Mutating a minibinder against a Pseudomonas Ig-like domain protein

A tryptophan near the end of the target's C-terminal helix offered the largest side chain of the binding site, following a strip of leucines and isoleucines. The target was a bacterial Ig-like domain-containing protein from Pseudomonas, and its partner was a helical minibinder of 80 residues. Every structure here was modelled, and every binding outcome was a prediction from those models, not a measurement.

Target sequence: MSTRDEQISQPPPAPTITYPEQGSTTGPATLLLGSGIPDALVQVWNIENTHSLGAGKVSANGRWAFSISGAQAQGQQRIHAHQTYAGNTSQWSDERAYEVRLRPAIDVPLVLKPIEGAQVDAPPVFSGDVTRAEGFVSIFDLDTGLEIARAGVENDRKWATPAEHRLPVGQYRISAVHNIAGETSDWGRVRTFTVAARTGDELLGVARLRALTQNALRKISSIWR

Starting binder: SFKDMSFEEQAEVMIKILRELREEFEEEGLWSEEVIKSEVRYAARMALNIVLGYNPEAAKEYNSPEKRREKVEEILKRVN

Backbone model:
């Protein structure tokens, strides 16, 4: 009989909530995202701990993301998160505060490129339109919660940007929000596209490139051990 | 241990690992300089997110995408 779980050691650090931005205003379908220990379970609650807003696993890249499954009431929201790693639960994070507006004043951005279902063979250029010539459009990978591009809006209410980095081969589901001075639109229409390898040699090279990167990230995250 | 380091000390360990990764890419000889730089940028973004997950005081300073991007560029100048 084990007298105590000697796995013991120190509790993990609290996770970080990175979105919504502190003090921002967002629509009711709020995406929550942040950072933590790969493979930990992050749980987010209102600050009073009376309602769960959901939970998500921290991916290998140290990021976590999930959408709140239910509608949020209009007004001030105050939340915090903790993570459980290897059976040990962290302290709560600092509070994240934001406001929900049920009818956001900012229209969802229109994503024009890549077109729905496109197959691209280079880092895509994302582009589209908005209805106000201010602020920026943020583009998120909906499967990982990563912001993969951010474009300033031009005077003619157009926006365009390449992805911030080469996207791995695979299928992507993205969405976008238009942010003006900390107030965001709701989420734009989901866009799907596929990044395809050009050749078999290119496909093998991408897989190897990715494996080396994942090993480096695991090395960084494992240092706490 | 890593938890006993300041954020700055943790960043130095991160930069060392990223340099090693870049060297591995170069040794493999399979990728152009443009592809290597792109993947190193991705790795730096993800590594910074991991380190900040363990360092809530530093995470408060880097609580906006702009500040994180600036930090990534600073890191990349030391890795590339």
């Amino acid at each position: 009989m084990s007298t105590r779980d000697e796995q013991i050691s120190q509790p993990p650090p609290a996770p970080t909530i990175t979105y919504p931005e502190q003090g921002s205003t967002t629509g009711p379908a709020t995406l929550l995202l942040g950072s933590g220990i790969p493979d930990a379970l992050v749980q987010v609650w209102n600050i009073e701990n009376t309602h769960s807003l959901g939970a998500g696993k921290v991916s290998a890249n140290g990021r976590w993301a999930f959408s709140i499954s239910g509608a949020q009431a209009q007004g001030q929201q105050r939340i915090h998160a903790h993570q459980t790693y290897a059976g040990n639960t962290s302290q709560w994070s600092d509070e994240r505060a934001y406001e929900v507006r049920l009818r956001p004043a900012i229209d969802v951005p229109l994503v024009l490129k890549p077109i729905e279902g496109a197959q691209v063979d280079a880092p895509p250029v994302f582009s589209g339109d908005v209805t106000r010539a201010e602020g920026f459009v943020s583009i998120f990978d909906l499967d990982t919660g990563l912001e993969i591009a951010r474009a300033g809006v031009e005077n003619d209410r157009k926006w365009a940007t390449p992805a911030e980095h080469r996207l791995p081969v695979g299928q992507y589901r993205i969405s976008a929000v238009h942010n003006i001075a900390g107030e965001t639109s709701d989420w734009g229409r989901v866009r799907t596209f596929t990044v395809a390898a050009r050749t078999g040699d290119e496909l093998l090279g991408v897989a190897r490139l990715r494996a080396l990167t994942q090993n480096a990230l695991r090395k960084i995250s494992s240092i706490w051990r | 241990s890593f938890k006993d380091m300041s954020f700055e000390e943790q960043a130095e360990v991160m930069i060392k690992i990223l340099r090693e990764l870049r060297e591995e890419f170069e040794e493999e000889g399979l990728w152009s300089e443009e592809v290597i730089k792109s993947e190193v940028r991705y790795a730096a973004r993800m590594a910074l997110n991991i380190v900040l997950g363990y360092n809530p005081e530093a995470a408060k300073e880097y609580n906006s995408p702009e500040k994180r991007r600036e930090k990534v560029e600073e890191i990349l100048k030391r890795v590339n």

At the start, binder residues Ile17, Leu21 and Phe25 on helix 1, with Trp31 in the next loop, lay along the target helix from Gly205 to Ile220. On binder helix 2, Glu39 hydrogen-bonded to target Thr213 and Tyr54 rested against target Trp224. Below, positions above 80 belong to the target, and lower ones to the binder unless marked otherwise. Each design was compared with its parent, the best design up to that point.

What Leu21Ser/Trp31Met/Pro65Tyr produced was weaker predicted binding. In the parent, Leu21 had nestled against Leu212, Thr213 and Ala216, while Trp31 covered Arg208, Leu209 and Leu212 and hydrogen-bonded to the Gly205 backbone. Pro65, on helix 4, had only grazed the target. The variant could not be placed reliably, so its contacts were unknown, but shrinking two hydrophobic anchors was a plausible cause.

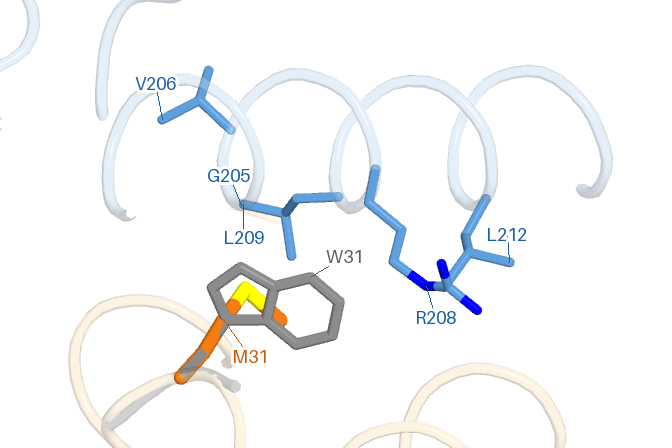
Trp31Met laid onto the parent's pose near target Gly205, Arg208, Leu209 and Leu212, with the old side chain gray, the new one orange and target residues blue. Here and below, any dashes link polar atoms that lie close in one sampled model; a bond that most other predictions lack is treated as absent in the text.

With Gly53Ser/Tyr54Ile in place on helix 2, the binder appeared to match the parent in predicted binding. Isoleucine kept the tyrosine's contact with Trp224 but not with target Ile37, and Ser53 gave up the glycine's glancing contacts. The pose shifted, and Glu20 lost its salt bridge to Lys219. An aromatic ring seemed dispensable at position 54.

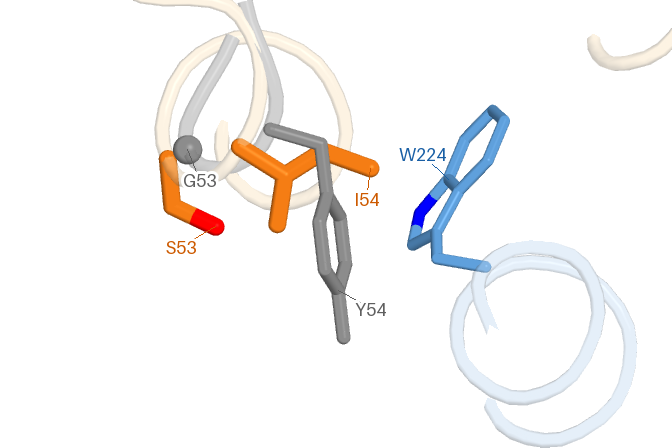
Tyr54Ile and Gly53Ser with target Trp224, the old binder laid onto the new pose.

The computed outcome for Arg41His/Pro65Tyr, compared with the parent, was a wash. Neither arginine nor histidine at position 41, on helix 2, held a lasting contact, and Tyr65 lost the proline's faint ones. The Glu20 bridge to Lys219 again vanished without evident cost, suggesting that it contributed little. The starting design remained the parent.

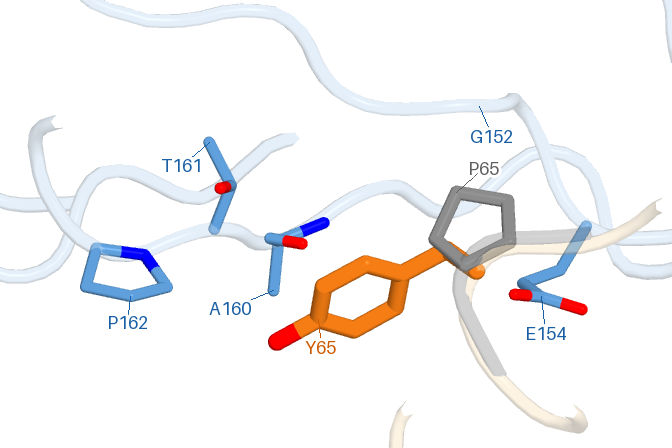
Pro65Tyr with target Gly152, Glu154 and Pro162, the old binder laid onto the new pose.

The Ser38Ala/Val51Thr design was predicted to bind more tightly than the parent. On helix 2, Val51 had only brushed Ile220, whereas Thr51, similar in shape but bearing a hydroxyl, lay against Trp224 and hydrogen-bonded to it. Ala38 dropped a marginal contact with Arg166. The pose shifted, bringing Gln10 and Val13 onto Trp224 and giving Tyr42 a hydrogen bond to Arg210. Fuller enclosure of the tryptophan may have helped, though neither mutation was tested alone. Both were carried forward.

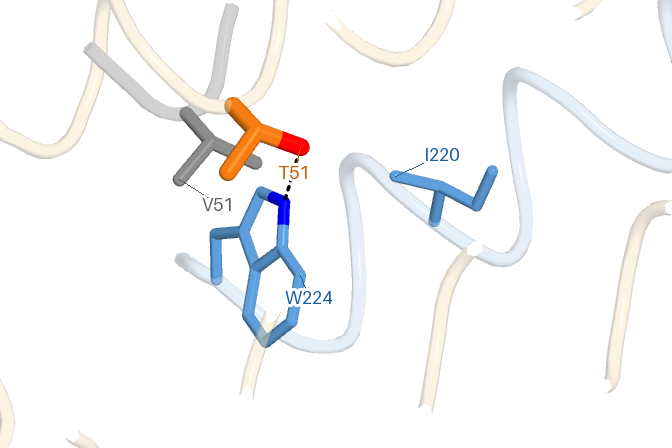
Val51Thr with target Ile220 and Trp224.

Thr51Val/Gly53Gln produced weaker modelled binding than this new parent. The restored valine could not hydrogen-bond to Trp224 and merely skimmed it, while Gln53 found no steady partner. The binder moved, and Val13 left Trp224 as well. This supported a role for the threonine hydroxyl, although the glutamine may have shared the blame.

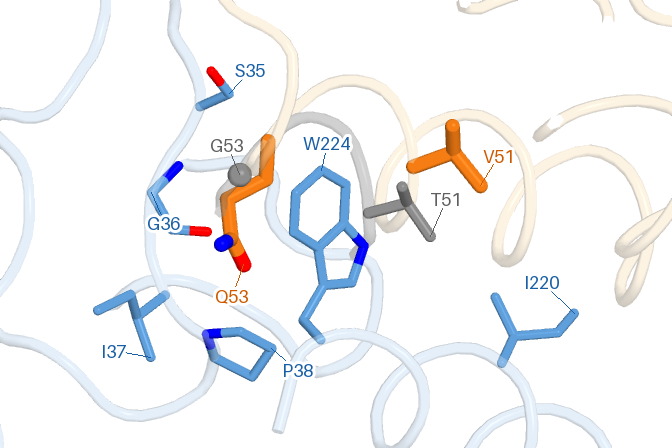
Thr51Val and Gly53Gln with target Ser35, Ile37, Ile220 and Trp224.

With Val35Phe/Glu39Phe on helix 2, the binder was predicted to underperform the parent by a wide margin. Val35 had scarcely reached Leu209, but Glu39 had leaned on it, hydrogen-bonded to Thr213 and formed a salt bridge with Arg210. No dependable pose emerged for the variant. Phenylalanine could supply neither polar interaction, and the added rings may also have crowded the interface.

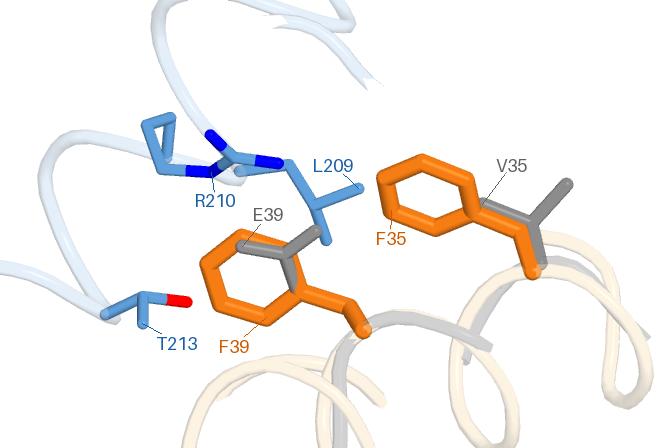
Glu39Phe and Val35Phe laid onto the parent's pose near target Leu209, Arg210 and Thr213.

The predicted outcome for Glu39Val/Pro65Arg was a large loss. Valine removed the carboxylate that had engaged Arg210 and Thr213, and arginine replaced a proline that touched Thr144 in this parent. Again the binder's placement was uncertain. With both small and large hydrophobic residues faring badly at position 39, lost polar bonding was the simplest inference, though each came with another mutation.

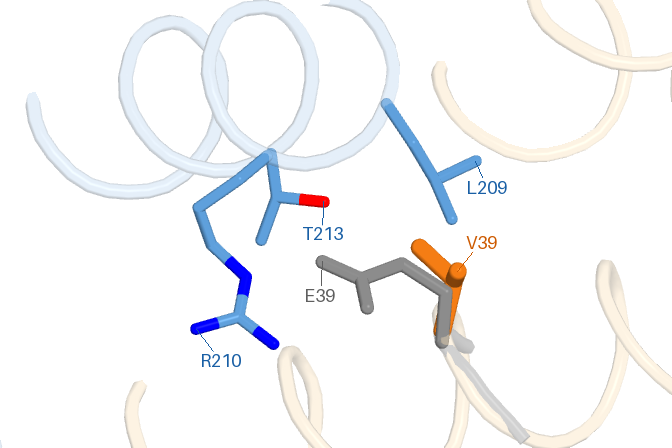
Glu39Val laid onto the parent's pose near target Leu209, Arg210 and Thr213.

The Phe2Arg/Ile17Thr/Glu34Asp design was expected to bind about as tightly as the parent. Arg2, in the N-terminal loop, gave up the phenylalanine's contact with Trp224, and the smaller Thr17 kept Ile220 but lost Ala216. Neither acid at position 34, on helix 2, engaged the target. Trp31 regained packing against Gly205, but the contacts did not clearly explain why the losses were tolerated.

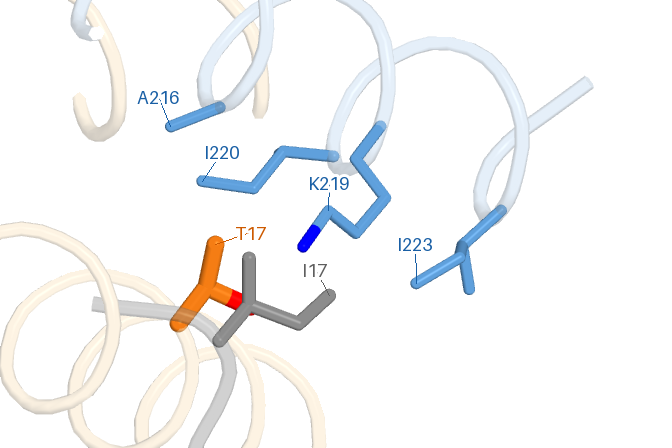
Ile17Thr with target Ala216, Lys219, Ile220 and Ile223.

What Gln10Ile/Tyr54Val/Arg68Tyr yielded was lower predicted affinity. Ile10, on helix 1, and Val54 both still met Trp224, but the tyrosine's contacts with target Ile37 and Arg225 disappeared. On helix 4, Tyr68 removed a positive charge near target Arg63 without making a contact of its own. Ala59 also left target Thr16, and Lys60 lost its salt bridge to Asp94. These scattered losses may have outweighed any relief of repulsion.

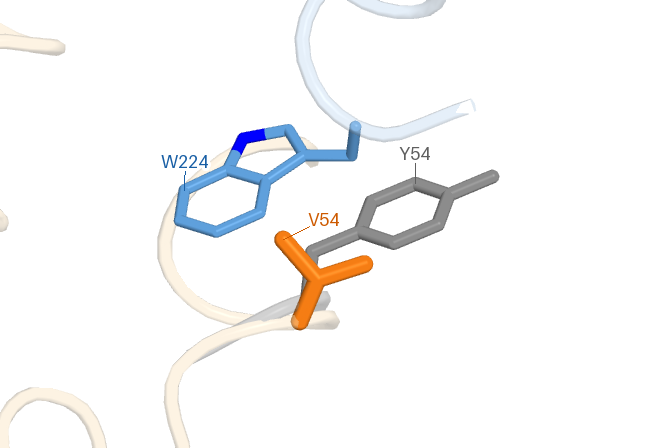
Tyr54Val with target Trp224, the old binder laid onto the new pose.

Carrying Gln10Lys/Tyr54Ala, the binder appeared to equal the parent in the models. Ala54 retained only Trp224, while Lys10 reached Ile223 as well as the tryptophan. In a shifted pose, Phe7 joined Trp224 and Val13 moved to Ile223, perhaps compensating for the missing tyrosine ring. The parent stayed unchanged.

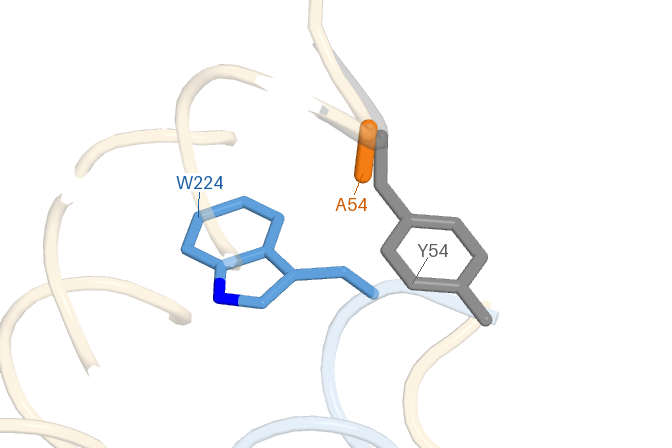
Tyr54Ala with target Trp224, the old binder laid onto the new pose.

For Glu34Asp/Arg41Phe, the computed outcome against the parent was a gain. Neither position had held a steady contact before. Now Asp34 formed a salt bridge with Lys113 and touched Val125, and Phe41 lay against Pro162, whose ring suits an aromatic partner. As the binder shifted, Ala38 also met Pro162, and Glu39 exchanged Arg210 for Arg166. Asp34 had made no contact in its earlier appearance, hinting that Phe41 drove the shift without proving it. Both mutations were kept.

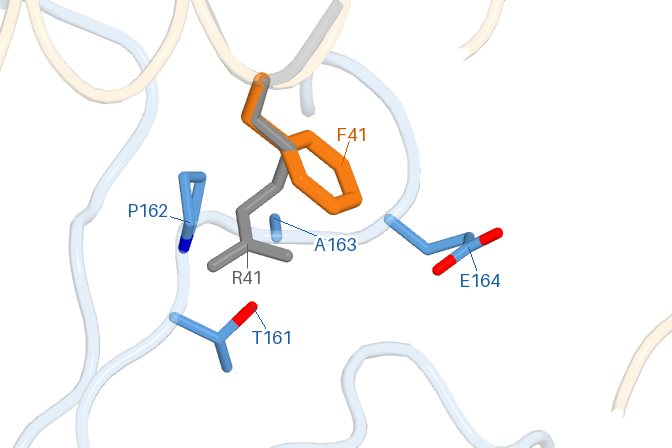
Arg41Phe with target Thr161, Pro162, Ala163 and Glu164, the old binder laid onto the new pose.

The Gln10Lys/Met14Ile/Asp34Asn design was predicted to bind less tightly than its parent. Lys10 again added Ile223, and Ile14, on helix 1, settled against Ile220 and Trp224, which methionine had hardly reached. Neutral Asn34 kept Val125 but lost the Lys113 salt bridge, and Arg45 lost its bridge to Glu164. The extra hydrophobic contact apparently did not repay the lost charge pairing.

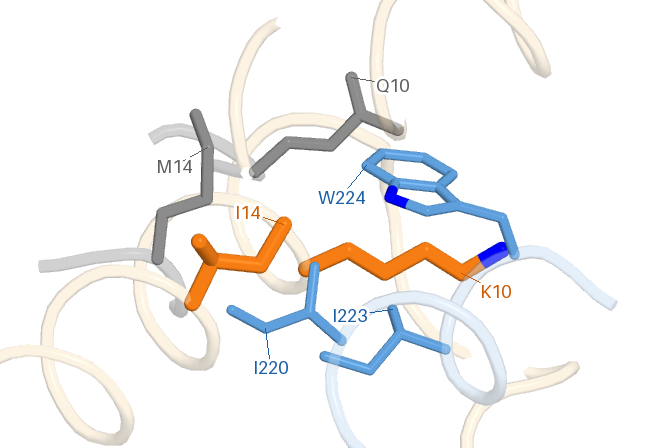
Met14Ile and Gln10Lys with target Ile220, Ile223 and Trp224.

Glu39Gln/Tyr54Lys produced far weaker predicted binding. Gln39 still touched Leu209 and hydrogen-bonded to Thr213, but the salt bridge to Arg166 became a hydrogen bond, and Tyr42 came away from that arginine. Lys54 kept Trp224 and lost Arg225. Because glutamine nearly matches glutamate in shape, the missing charge was a likely cause, though this design alone could not clear the lysine.

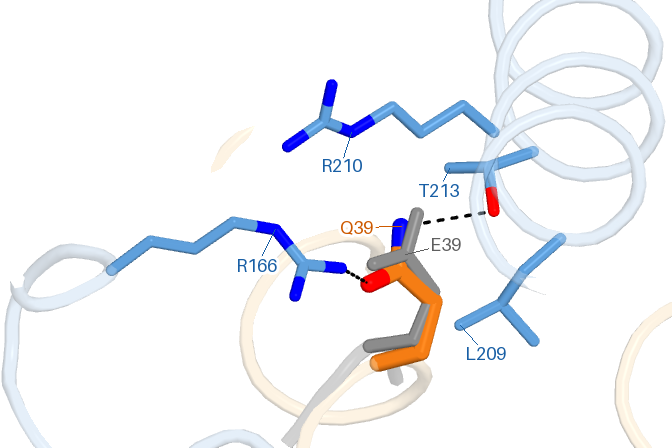
Glu39Gln with target Arg166, Leu209, Arg210 and Thr213.

With Lys37Ala/Met46Glu/Tyr54Lys on helix 2, the binder appeared to outbind the parent in the models. Position 37 still only grazed Pro162, Glu46 rested on Leu217 as methionine had, and Lys54 stayed on Trp224. Lys3 gained contact with that tryptophan, while Thr51 lost its hydrogen bond to it. These contacts did not explain the gain, but the tolerance of Lys54 pointed to Glu39Gln as the source of the previous loss. All three mutations passed into the new parent.

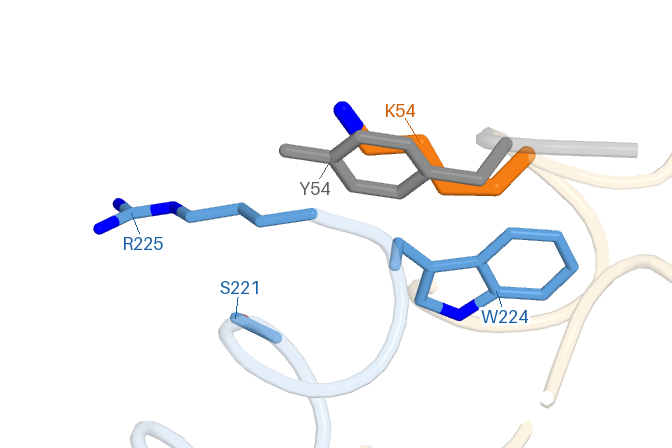
Tyr54Lys with target Ser221, Trp224 and Arg225.

The modelled outcome for Ile17Trp/Asp34Tyr was a heavy loss. Ile17 had fitted against Ala216, Lys219 and Ile220, whereas the larger tryptophan met only Ile220, and Ile50 parted from Leu217. Tyr34 touched Val125, just as Asp34 did in this parent. Since Thr17 had been tolerated with only Ile220 as a partner, excess bulk or the lost charge at position 34 seemed likelier causes than reduced contact at position 17.

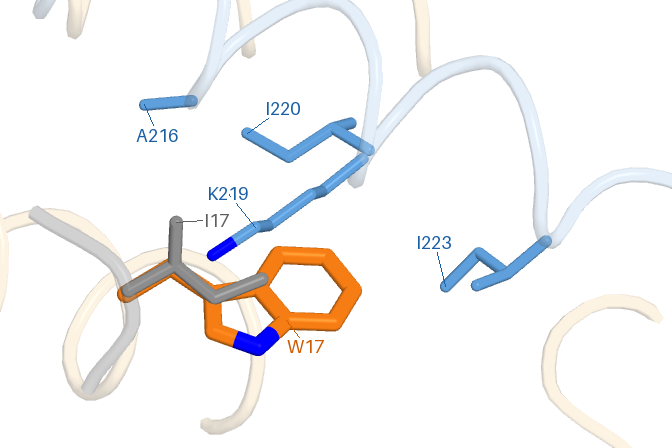
Ile17Trp with target Ala216, Lys219, Ile220 and Ile223.

The Trp31Phe/Phe41Lys design was expected to bind much less tightly than the parent. Lacking the indole NH, Phe31 lost the hydrogen bond to the Gly205 backbone, and its smaller ring no longer reached Leu212. Lys41 stayed on Pro162 and hydrogen-bonded to Thr161, but Tyr42 lost its hold on Pro123, Ala163 and His165. Either mutation could have done the damage.

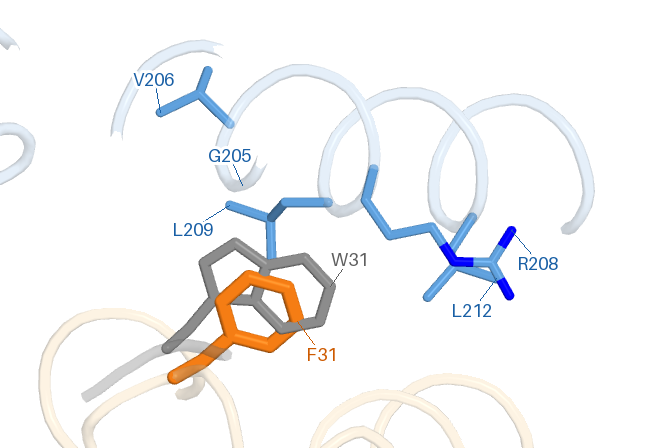
Trp31Phe with target Gly205, Arg208, Leu209 and Leu212.

What Asp34Glu/Asn63Asp/Arg69Lys produced was weaker computed binding. Glu34 kept Val125 and restored a Lys113 salt bridge that the parent lacked, while loop position 63 remained out of contact. On helix 4, Lys69 preserved the arginine's salt bridge to Glu164 and replaced a close, like-charged contact with Arg150 by a hydrogen bond to its backbone. These seemingly favorable changes left the loss unexplained.

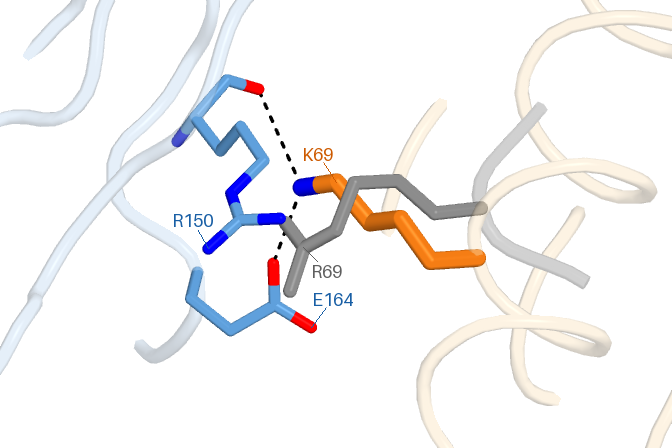
Arg69Lys with target Arg150 and Glu164.

The best design overall carried Glu34Asp/Lys37Ala/Ser38Ala/Arg41Phe/Met46Glu/Val51Thr/Tyr54Lys. It was predicted to bind far better than the starting binder, and its interface was modelled with confidence.

Final binder: SFKDMSFEEQAEVMIKILRELREEFEEEGLWSEDVIAAEVFYAAREALNITLGKNPEAAKEYNSPEKRREKVEEILKRVN

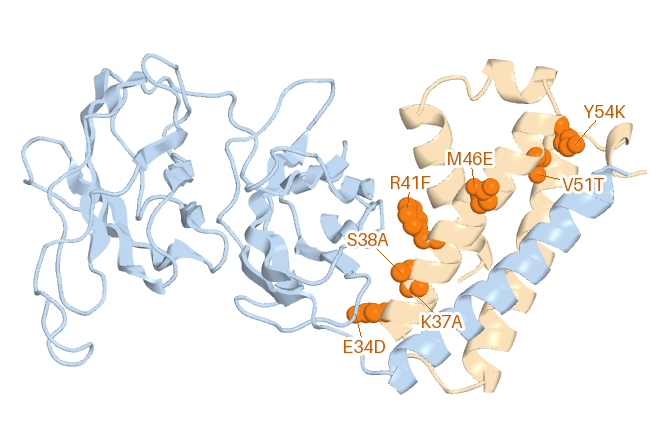
The final complex, with the target pale blue, the binder pale orange and side chains that differ from the start as orange spheres.

The predictions favored a binder that covered the target's C-terminal helix with hydrophobic side chains: Trp31 at one end, bonded to the Gly205 backbone, then Phe25, Leu21 and a modestly sized residue at position 17. The clearest preference was for glutamate at position 39, pairing with a target arginine and hydrogen-bonding to Thr213. Beside Trp224, threonine was favored over valine at position 51, while position 54 accepted side chains as different as tyrosine, alanine and lysine. Asp34, Ala38 and Phe41 extended the interface onto target Val125 and Pro162.

The predictions argued against removing the charge at position 39 and, less certainly because the mutations came in groups, against shrinking Trp31 or Leu21, enlarging Ile17, or neutralizing Asp34. Added contacts alone were a poor guide, since several designs gained them and still lost predicted affinity.